The target was TnpV, a protein from Bacillota, and the sequence used may be one domain of it. Its binding site was mostly helical, with a short loop beside the helices.

Target sequence: MELNFIKCGDYYVPDIKLKETNIRLGKWGRMRKEYLRLAQPITFSEMVLSETLYEHCAEIEETAKKRLEIIIPQLAKAYGVTEQLKAENQIEWVRQMNACVAQAEETIKGELIYC

The starting binder, a nanobody: EVQLVESGGGLVQPGGSLRLSCAASGRTFDINSMAWYRQAPGKGRELVAGINVYGITNYADSVKGRFTISRDNAKNTLYLQMNSLRPEDTAVYYCAASTRDDSTFLYFPEEDFNYWGQGTLVTVSS

Predicted complex (target, then binder):
Amino acid sequence: MELNFIKCGDYYVPDIKLKETNIRLGKWGRMRKEYLRLAQPITFSEMVLSETLYEHCAEIEETAKKRLEIIIPQLAKAYGVTEQLKAENQIEWVRQMNACVAQAEETIKGELIYC
Amino acid sequence: EVQLVESGGGLVQPGGSLRLSCAASGRTFDINSMAWYRQAPGKGRELVAGINVYGITNYADSVKGRFTISRDNAKNTLYLQMNSLRPEDTAVYYCAASTRDDSTFLYFPEEDFNYWGQGTLVTVSS
Repeated sequence: MELNFIKCGDYYVPDIKLKETNIRLGKWGRMRKEYLRLAQPITFSEMVLSETLYEHCAEIEETAKKRLEIIIPQLAKAYGVTEQLKAENQIEWVRQMNACVAQAEETIKGELIYC
Repeated sequence: EVQLVESGGGLVQPGGSLRLSCAASGRTFDINSMAWYRQAPGKGRELVAGINVYGITNYADSVKGRFTISRDNAKNTLYLQMNSLRPEDTAVYYCAASTRDDSTFLYFPEEDFNYWGQGTLVTVSS
């Protein structure tokens, strides 16, 4: 049995499937999955039925990580968050770098997660 | 669960180099931050270097410019390249990992790390 959220009547097969999905997805893939489930339930159901949900969320996970590796250094450069700042004022460097990460993550949410 | 196994420690002359490795196994895709800590005889455990999931690093002042932390996510392996070693670098070096989803701290506080290796001894002496 397979329901959109509780369709799996065979608890050991769905449990293994659900565990494997959660184990293989990091935070970005899980966030995308949850967004689809709540905000795009028709799309979510289509992906579950066609067995493409894992592939999609894993692709989002990988893309998000790769883009963050690019965006974060670009933001740091643009805002002057440099090795010189790190040497001169480590506390301020951490603060500004965390802000760059937060801004980059918001960009990823808009581009890949909530669309 | 995550298991961490360090290797690469040994005896080395002052000015020498060593490369430590830490192999991660188990649920490794949940790992966000990793770090090297060390504990010298009679001292508390201290951060050497940390690296987060996005590759951003930070180093203890005592090792800046001499040590390089790196991470190979495909192999689930953490490295520490230690150059220009000094007798005061003598310690047991520990690999540590954090699975906290919300950890972005670039101080790599010890309380964020919930998995630890057994340690590898580095001795720097003549």

Numbering runs sequentially along each chain. Every structure and outcome here was computed rather than measured.

The site offered a basic stretch at target Arg24, Lys27 and Arg30, and a hydrophobic patch formed by Leu68, Ile72, Trp93, Val94, Met97 and Val101. Target Lys86, Gln90, Asn98 and Glu105 supplied further polar groups. Each variant was built on the best design so far, the baseline, and compared with it.

The first variant combined I56F in CDR2 with D101Q and T104N in CDR3. Binder Ile56 had rested on target Trp93 and Met97, Asp101 had touched target Lys27, and Thr104 had grazed target Asn98. The trio on the target: probable severe impairment. No reliable binding arrangement emerged, and no single mutation could be blamed.

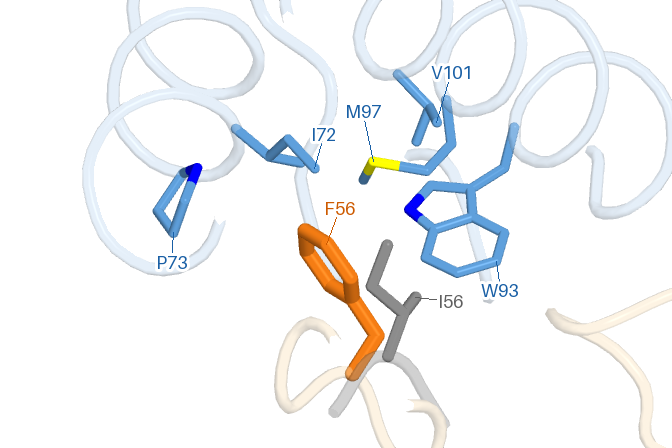
I56F near target Ile72, Trp93 and Met97, with the old side chain gray, the new one orange and target residues blue. Here and below, any dashes link polar atoms that lie close in one sampled model; only those that persist from model to model count as bonds in the text.

D101N alone changed the binder aspartate lying against target Lys27. So here was the deal with this variant: it was predicted to bind worse. Its placement was too uncertain to read contacts, but losing a negative charge beside a basic stretch was a plausible cost.

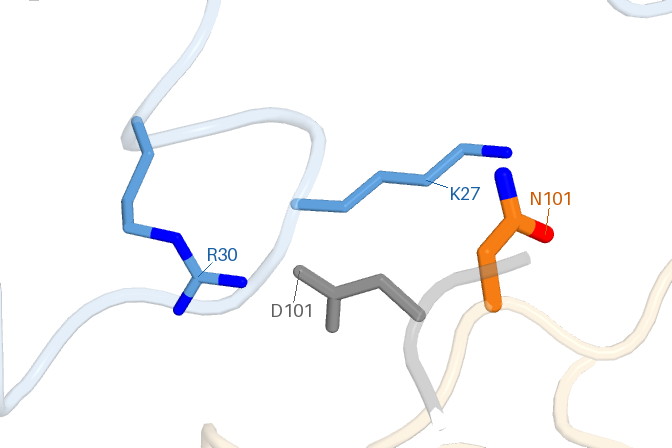
D101N beside target Lys27 and Arg30.

N32Q, N52I and F105R changed one residue in each CDR, none previously in steady contact with the target. In the model, this variant engaged the target far more strongly than the baseline did. Binder Gln32 reached target Lys27, Ile52 brushed target Val101, and Arg105 brushed target Asn98. Backbone hydrogen bonds also appeared from binder Tyr59, Asp101 and Leu106 to target Gln90, Lys27 and Asn98, respectively. The whole interface seemed better seated, though the credit could not be divided here. All three mutations were carried forward.

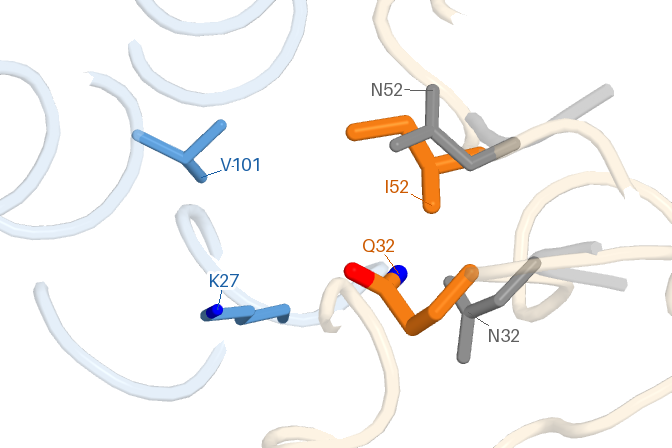
N32Q and N52I with target Lys27 and Val101.

N58W replaced a CDR2 asparagine that skimmed target Lys86, Gln90, Trp93 and Val94. The predicted affinity exceeded that of the baseline, and the mutation was kept. The tryptophan lay against target Gln90, which lost its hydrogen bond to binder Lys64. Further away, binder Arg105 settled onto target Asn98 and Ala102 and formed a salt bridge with target Glu105. The broad ring may have helped partly by adjusting how the nanobody sat.

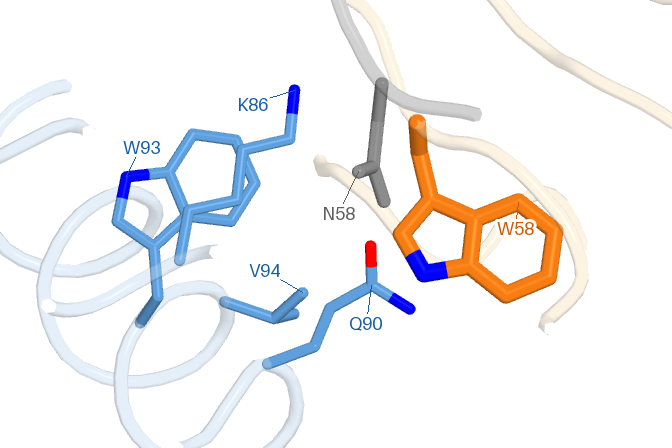
N58W among target Lys86, Gln90, Trp93 and Val94.

F29M replaced the CDR1 ring resting on target Arg24 and Leu25. F29M on the target: a large predicted impairment. Methionine touched both residues and target Gly26 too, so the contacts did not explain the loss. A flexible chain may have been a poor substitute for the shape of phenylalanine.

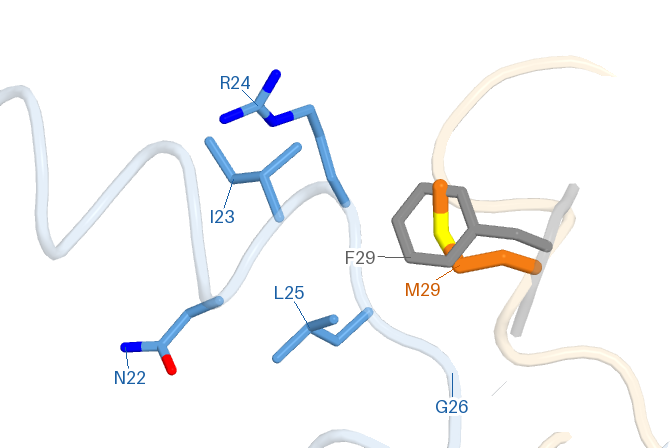
F29M along target Asn22 through Gly26.

Q32D put a shorter, acidic side chain where binder Gln32 met target Lys27. This variant was expected to bind far worse. Asp32 found no lasting contact, binder Asp101 lost its hold on target Lys27, and binder Arg105 left target Ala102. Binder Arg27 also came near the like charge of target Arg30. An acid near a lysine looks attractive, but this one was perhaps too short to benefit.

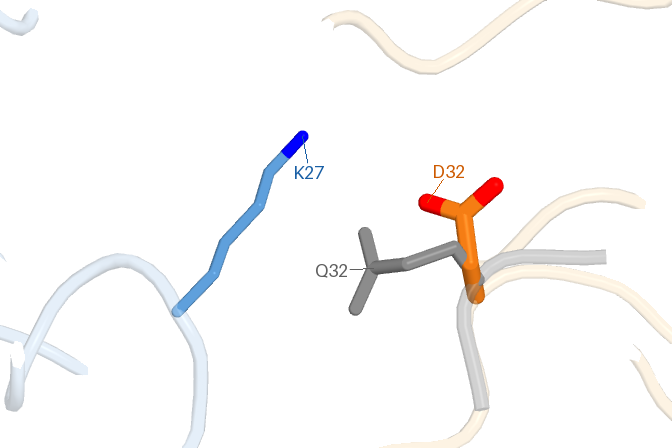
Q32D beside target Lys27.

F29Y added a hydroxyl to the binder ring lying on target Arg24 and Leu25. The modelled variant engaged the target far less strongly than the baseline did. Tyrosine kept those contacts, touched target Ile23 and hydrogen-bonded to its backbone, while binder Tyr54 gained a bond to target Trp28. However, binder Arg105 lost its packing and salt bridge, suggesting that a local gain was paid for elsewhere.

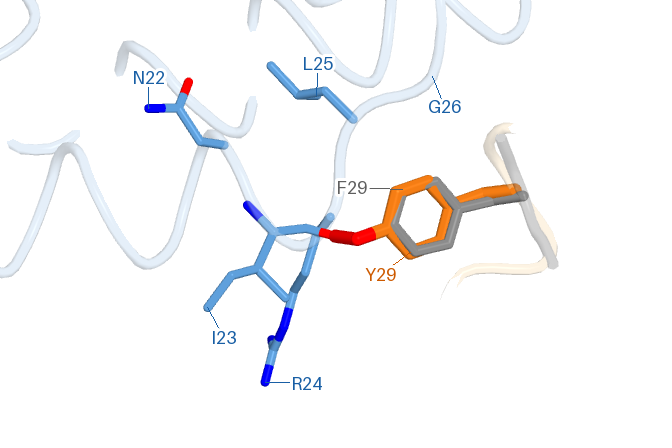
F29Y along target Asn22 through Gly26.

I56L moved the branch point of the binder side chain touching target Trp93 and Met97. The computed affinity roughly equalled that of the baseline, which stayed in place. Leucine kept both contacts, and binder Arg105 added one with target Val101. The patch apparently accepted either isomer.

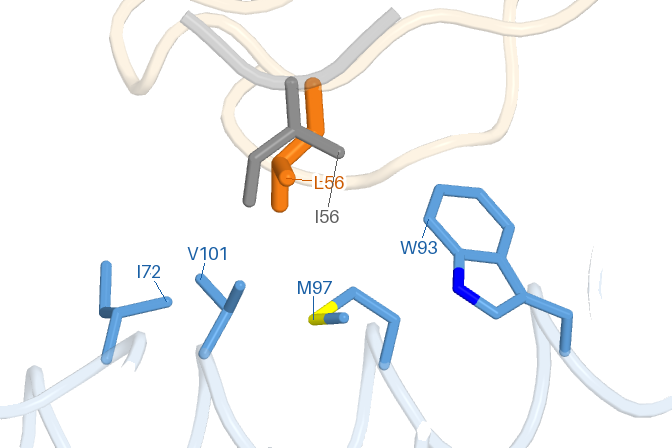
I56L among target Ile72, Trp93, Met97 and Val101.

F29L exchanged the binder ring against target Arg24 and Leu25 for a smaller, branched group. The result: probable impairment. Leucine only grazed target Arg24, Gly26 and Lys65, and binder Arg105 again lost its packing and salt bridge. Hydrophobicity alone seemed insufficient at position 29.

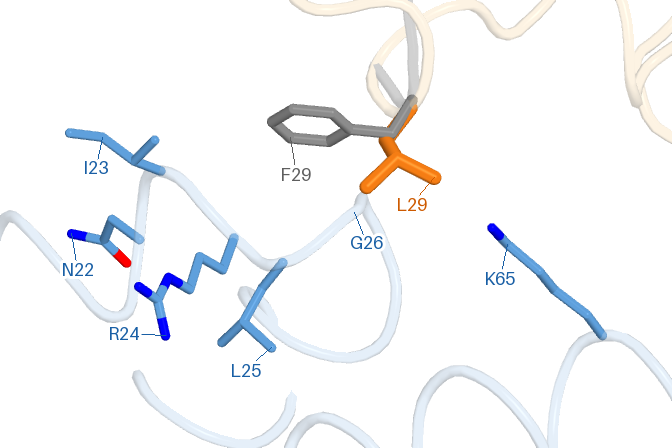
F29L with target Asn22 through Gly26 and Lys65.

R105F restored the starting phenylalanine where binder arginine touched target Asn98 and Ala102 and paired with target Glu105. Here was the deal with this reversion: predicted binding was far worse. The ring merely brushed target Asn98, and binder Tyr59 and Asp101 lost their backbone bonds to the target. This isolated the value of the arginine, which probably lay in its reach and positive charge.

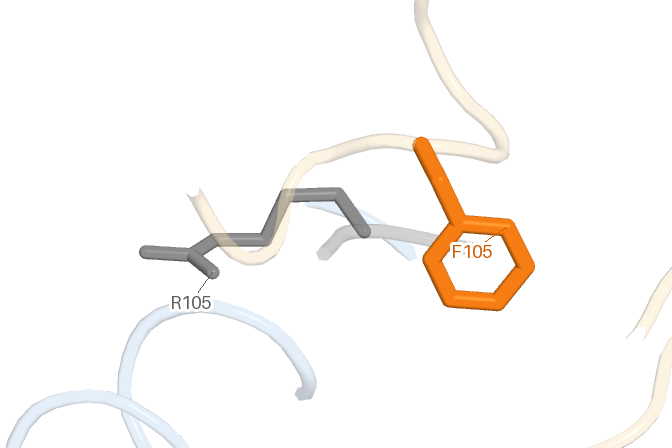
R105F, with the old binder laid onto the new pose and no target residue close enough to draw.

L106F enlarged a CDR3 leucine that nestled against target Trp93, Val94 and Met97 and made a backbone hydrogen bond to target Asn98. The variant was computed to engage the target far less strongly than the baseline did. Phenylalanine contacted target Trp93, Met97 and Val101 without that bond, and binder Thr57 and Tyr59 lost their backbone bonds to target Lys86 and Gln90. The extra bulk may have displaced CDR2.

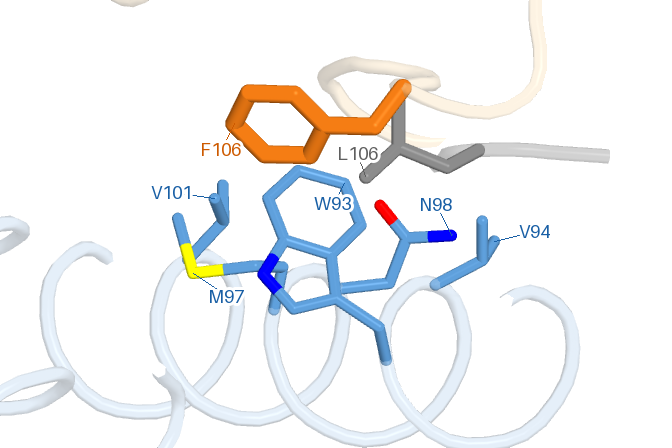
L106F among target Trp93, Val94, Met97, Asn98 and Val101.

Q32W placed a large ring where binder glutamine touched target Lys27. The predicted affinity trailed far behind that of the baseline. Tryptophan kept the lysine contact, and some contacts appeared elsewhere, but binder Asp101 lost a salt bridge to target Arg30 and binder Thr104 lost a hydrogen bond to target Glu105. Glutamine probably had the size to reach the lysine without disturbing CDR3.

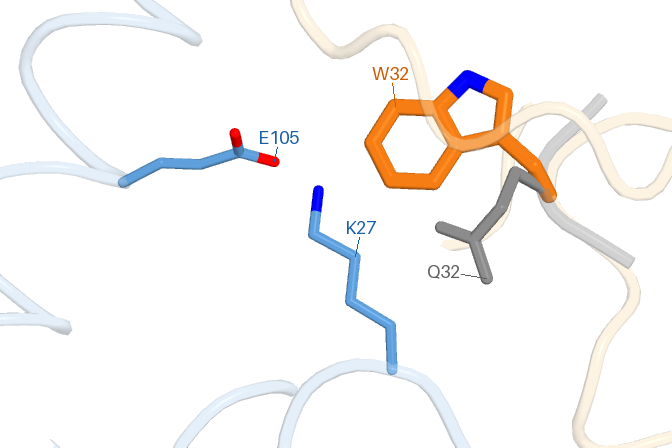
Q32W with target Lys27 and Glu105.

F29Y, W58N and R105Y came together. Binder Phe29 had touched target Arg24 and Leu25, Trp58 had covered target Gln90, and Arg105 had engaged target Asn98, Ala102 and Glu105. The combination on the target: probable impairment. Tyr29 kept the old contacts, and Asn58 bonded to target Gln90 and touched target Trp93, but Tyr105 only skimmed target Asn98. The missing salt bridge may have contributed. The setback was milder than with F29Y alone, a reminder that effects need not add.

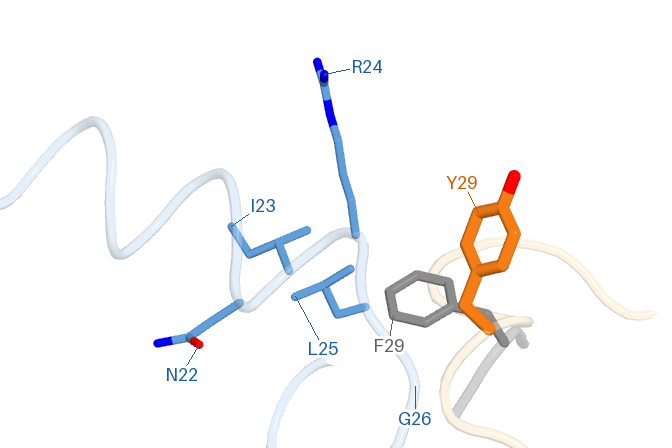
F29Y in the triple variant, along target Asn22 through Gly26.

Another variant joined Q32P, Y54W and L106V. Binder Gln32 had met target Lys27, and Leu106 had sat on target Trp93, Val94 and Met97. Binder Tyr54, in CDR2, had lain across target Leu68, Ile72, Val101 and Glu105, hydrogen-bonding to the glutamate. This variant was predicted to bind far worse. It had no dependable placement, so the cause stayed open: proline restricts the backbone, tryptophan lacks the tyrosine hydroxyl, and valine has less reach than leucine.

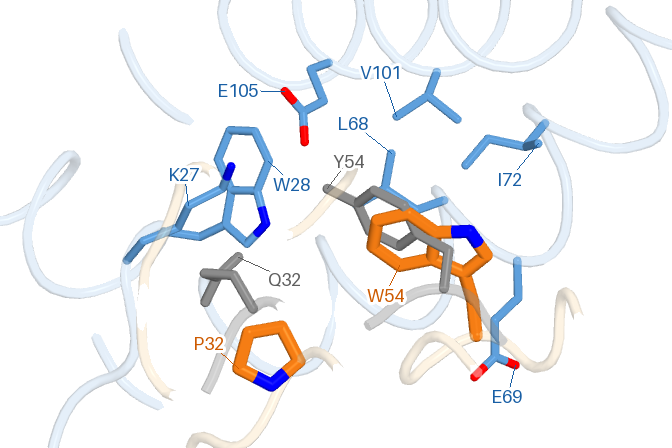
Y54W and Q32P with target Lys27, Trp28, Leu68, Ile72, Val101 and Glu105.

F29W widened the binder ring on target Arg24 and Leu25. In the model, the variant engaged the target about as strongly as the baseline did, and it was not kept. Tryptophan retained only the Arg24 contact. A flat aromatic face seemed to suit this position, although the tyrosine result showed that not every ring would do.

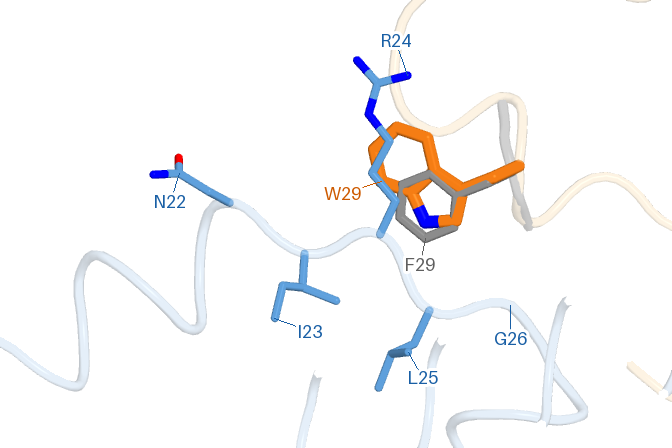
F29W along target Asn22 through Gly26.

I56Y replaced the binder isoleucine on target Trp93 and Met97 with a phenolic ring. The expected affinity exceeded that of the baseline, and the mutation was carried forward. Tyrosine held both contacts and extended to target Ile72, while binder Arg105 reached target Val101. Fuller coverage of the hydrophobic patch likely outweighed the approach of binder Arg27 to target Arg30. The similar I56F had come with two other mutations, so it had not ruled out a ring here.

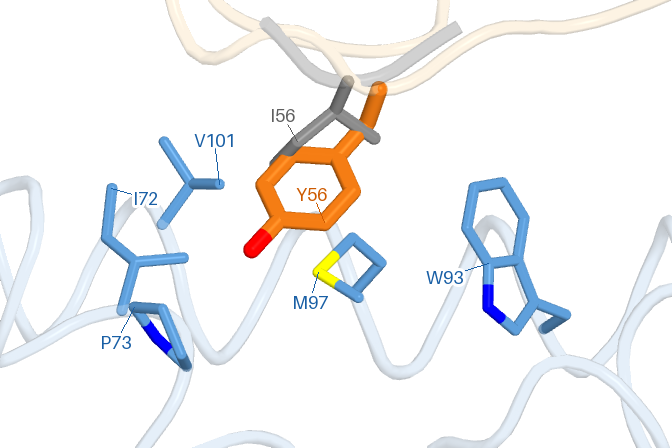
I56Y among target Ile72, Pro73, Trp93, Met97 and Val101.

L106F was then made on this baseline, where binder leucine still touched target Trp93, Val94 and Met97 and bonded to target Asn98. L106F on the target: probable impairment. This time phenylalanine kept those interactions and added packing against Asn98. Binder Tyr107 gained target Val94, while binder Arg105 lost target Val101. The contacts explained little, but leucine was favored in both backgrounds.

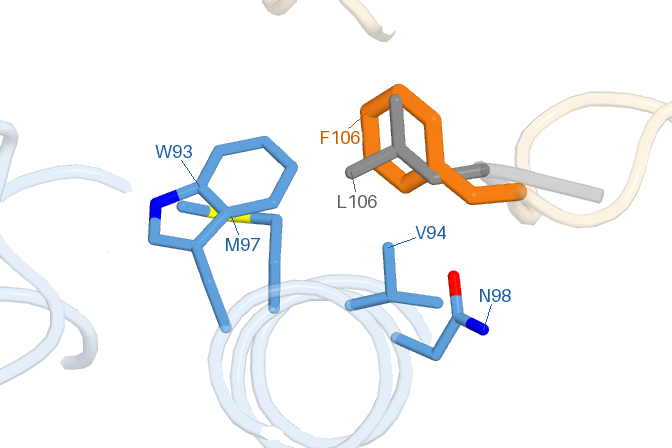
L106F with target Trp93, Val94, Met97 and Asn98.

The best design overall carried N32Q, N52I, I56Y, N58W and F105R, and was predicted, with a confidently modelled interface, to bind far better than the start.

Its sequence: EVQLVESGGGLVQPGGSLRLSCAASGRTFDIQSMAWYRQAPGKGRELVAGIIVYGYTWYADSVKGRFTISRDNAKNTLYLQMNSLRPEDTAVYYCAASTRDDSTRLYFPEEDFNYWGQGTLVTVSS

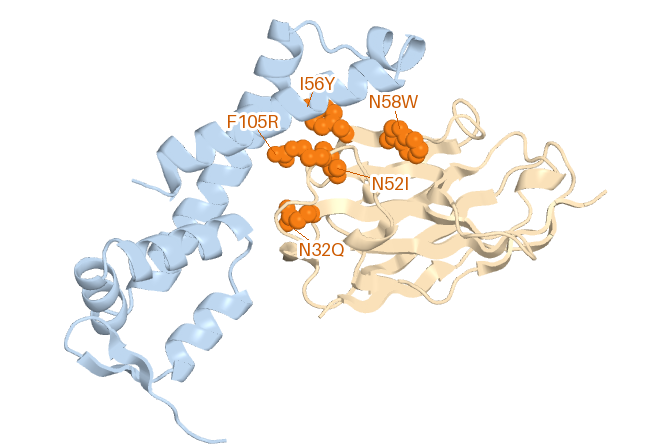
The final complex, with the target pale blue, the binder pale orange and side chains differing from the start as orange spheres.

The predictions favored a binder that covered the hydrophobic patch with Tyr54, Tyr56 and Leu106 and laid Trp58 against target Gln90, although Tyr54, like Ile52, was never tested alone. Around that core, they favored arginine at binder position 105 to pair with target Glu105, aspartate at binder position 101 facing target Lys27 and Arg30, and glutamine at 32 to reach the same lysine. Binder position 29 did best with phenylalanine or tryptophan against target Arg24. The binder substitutions to avoid were methionine, leucine or tyrosine at 29, a short acid or bulky ring at 32, loss of charge at 101 or 105, and phenylalanine at 106.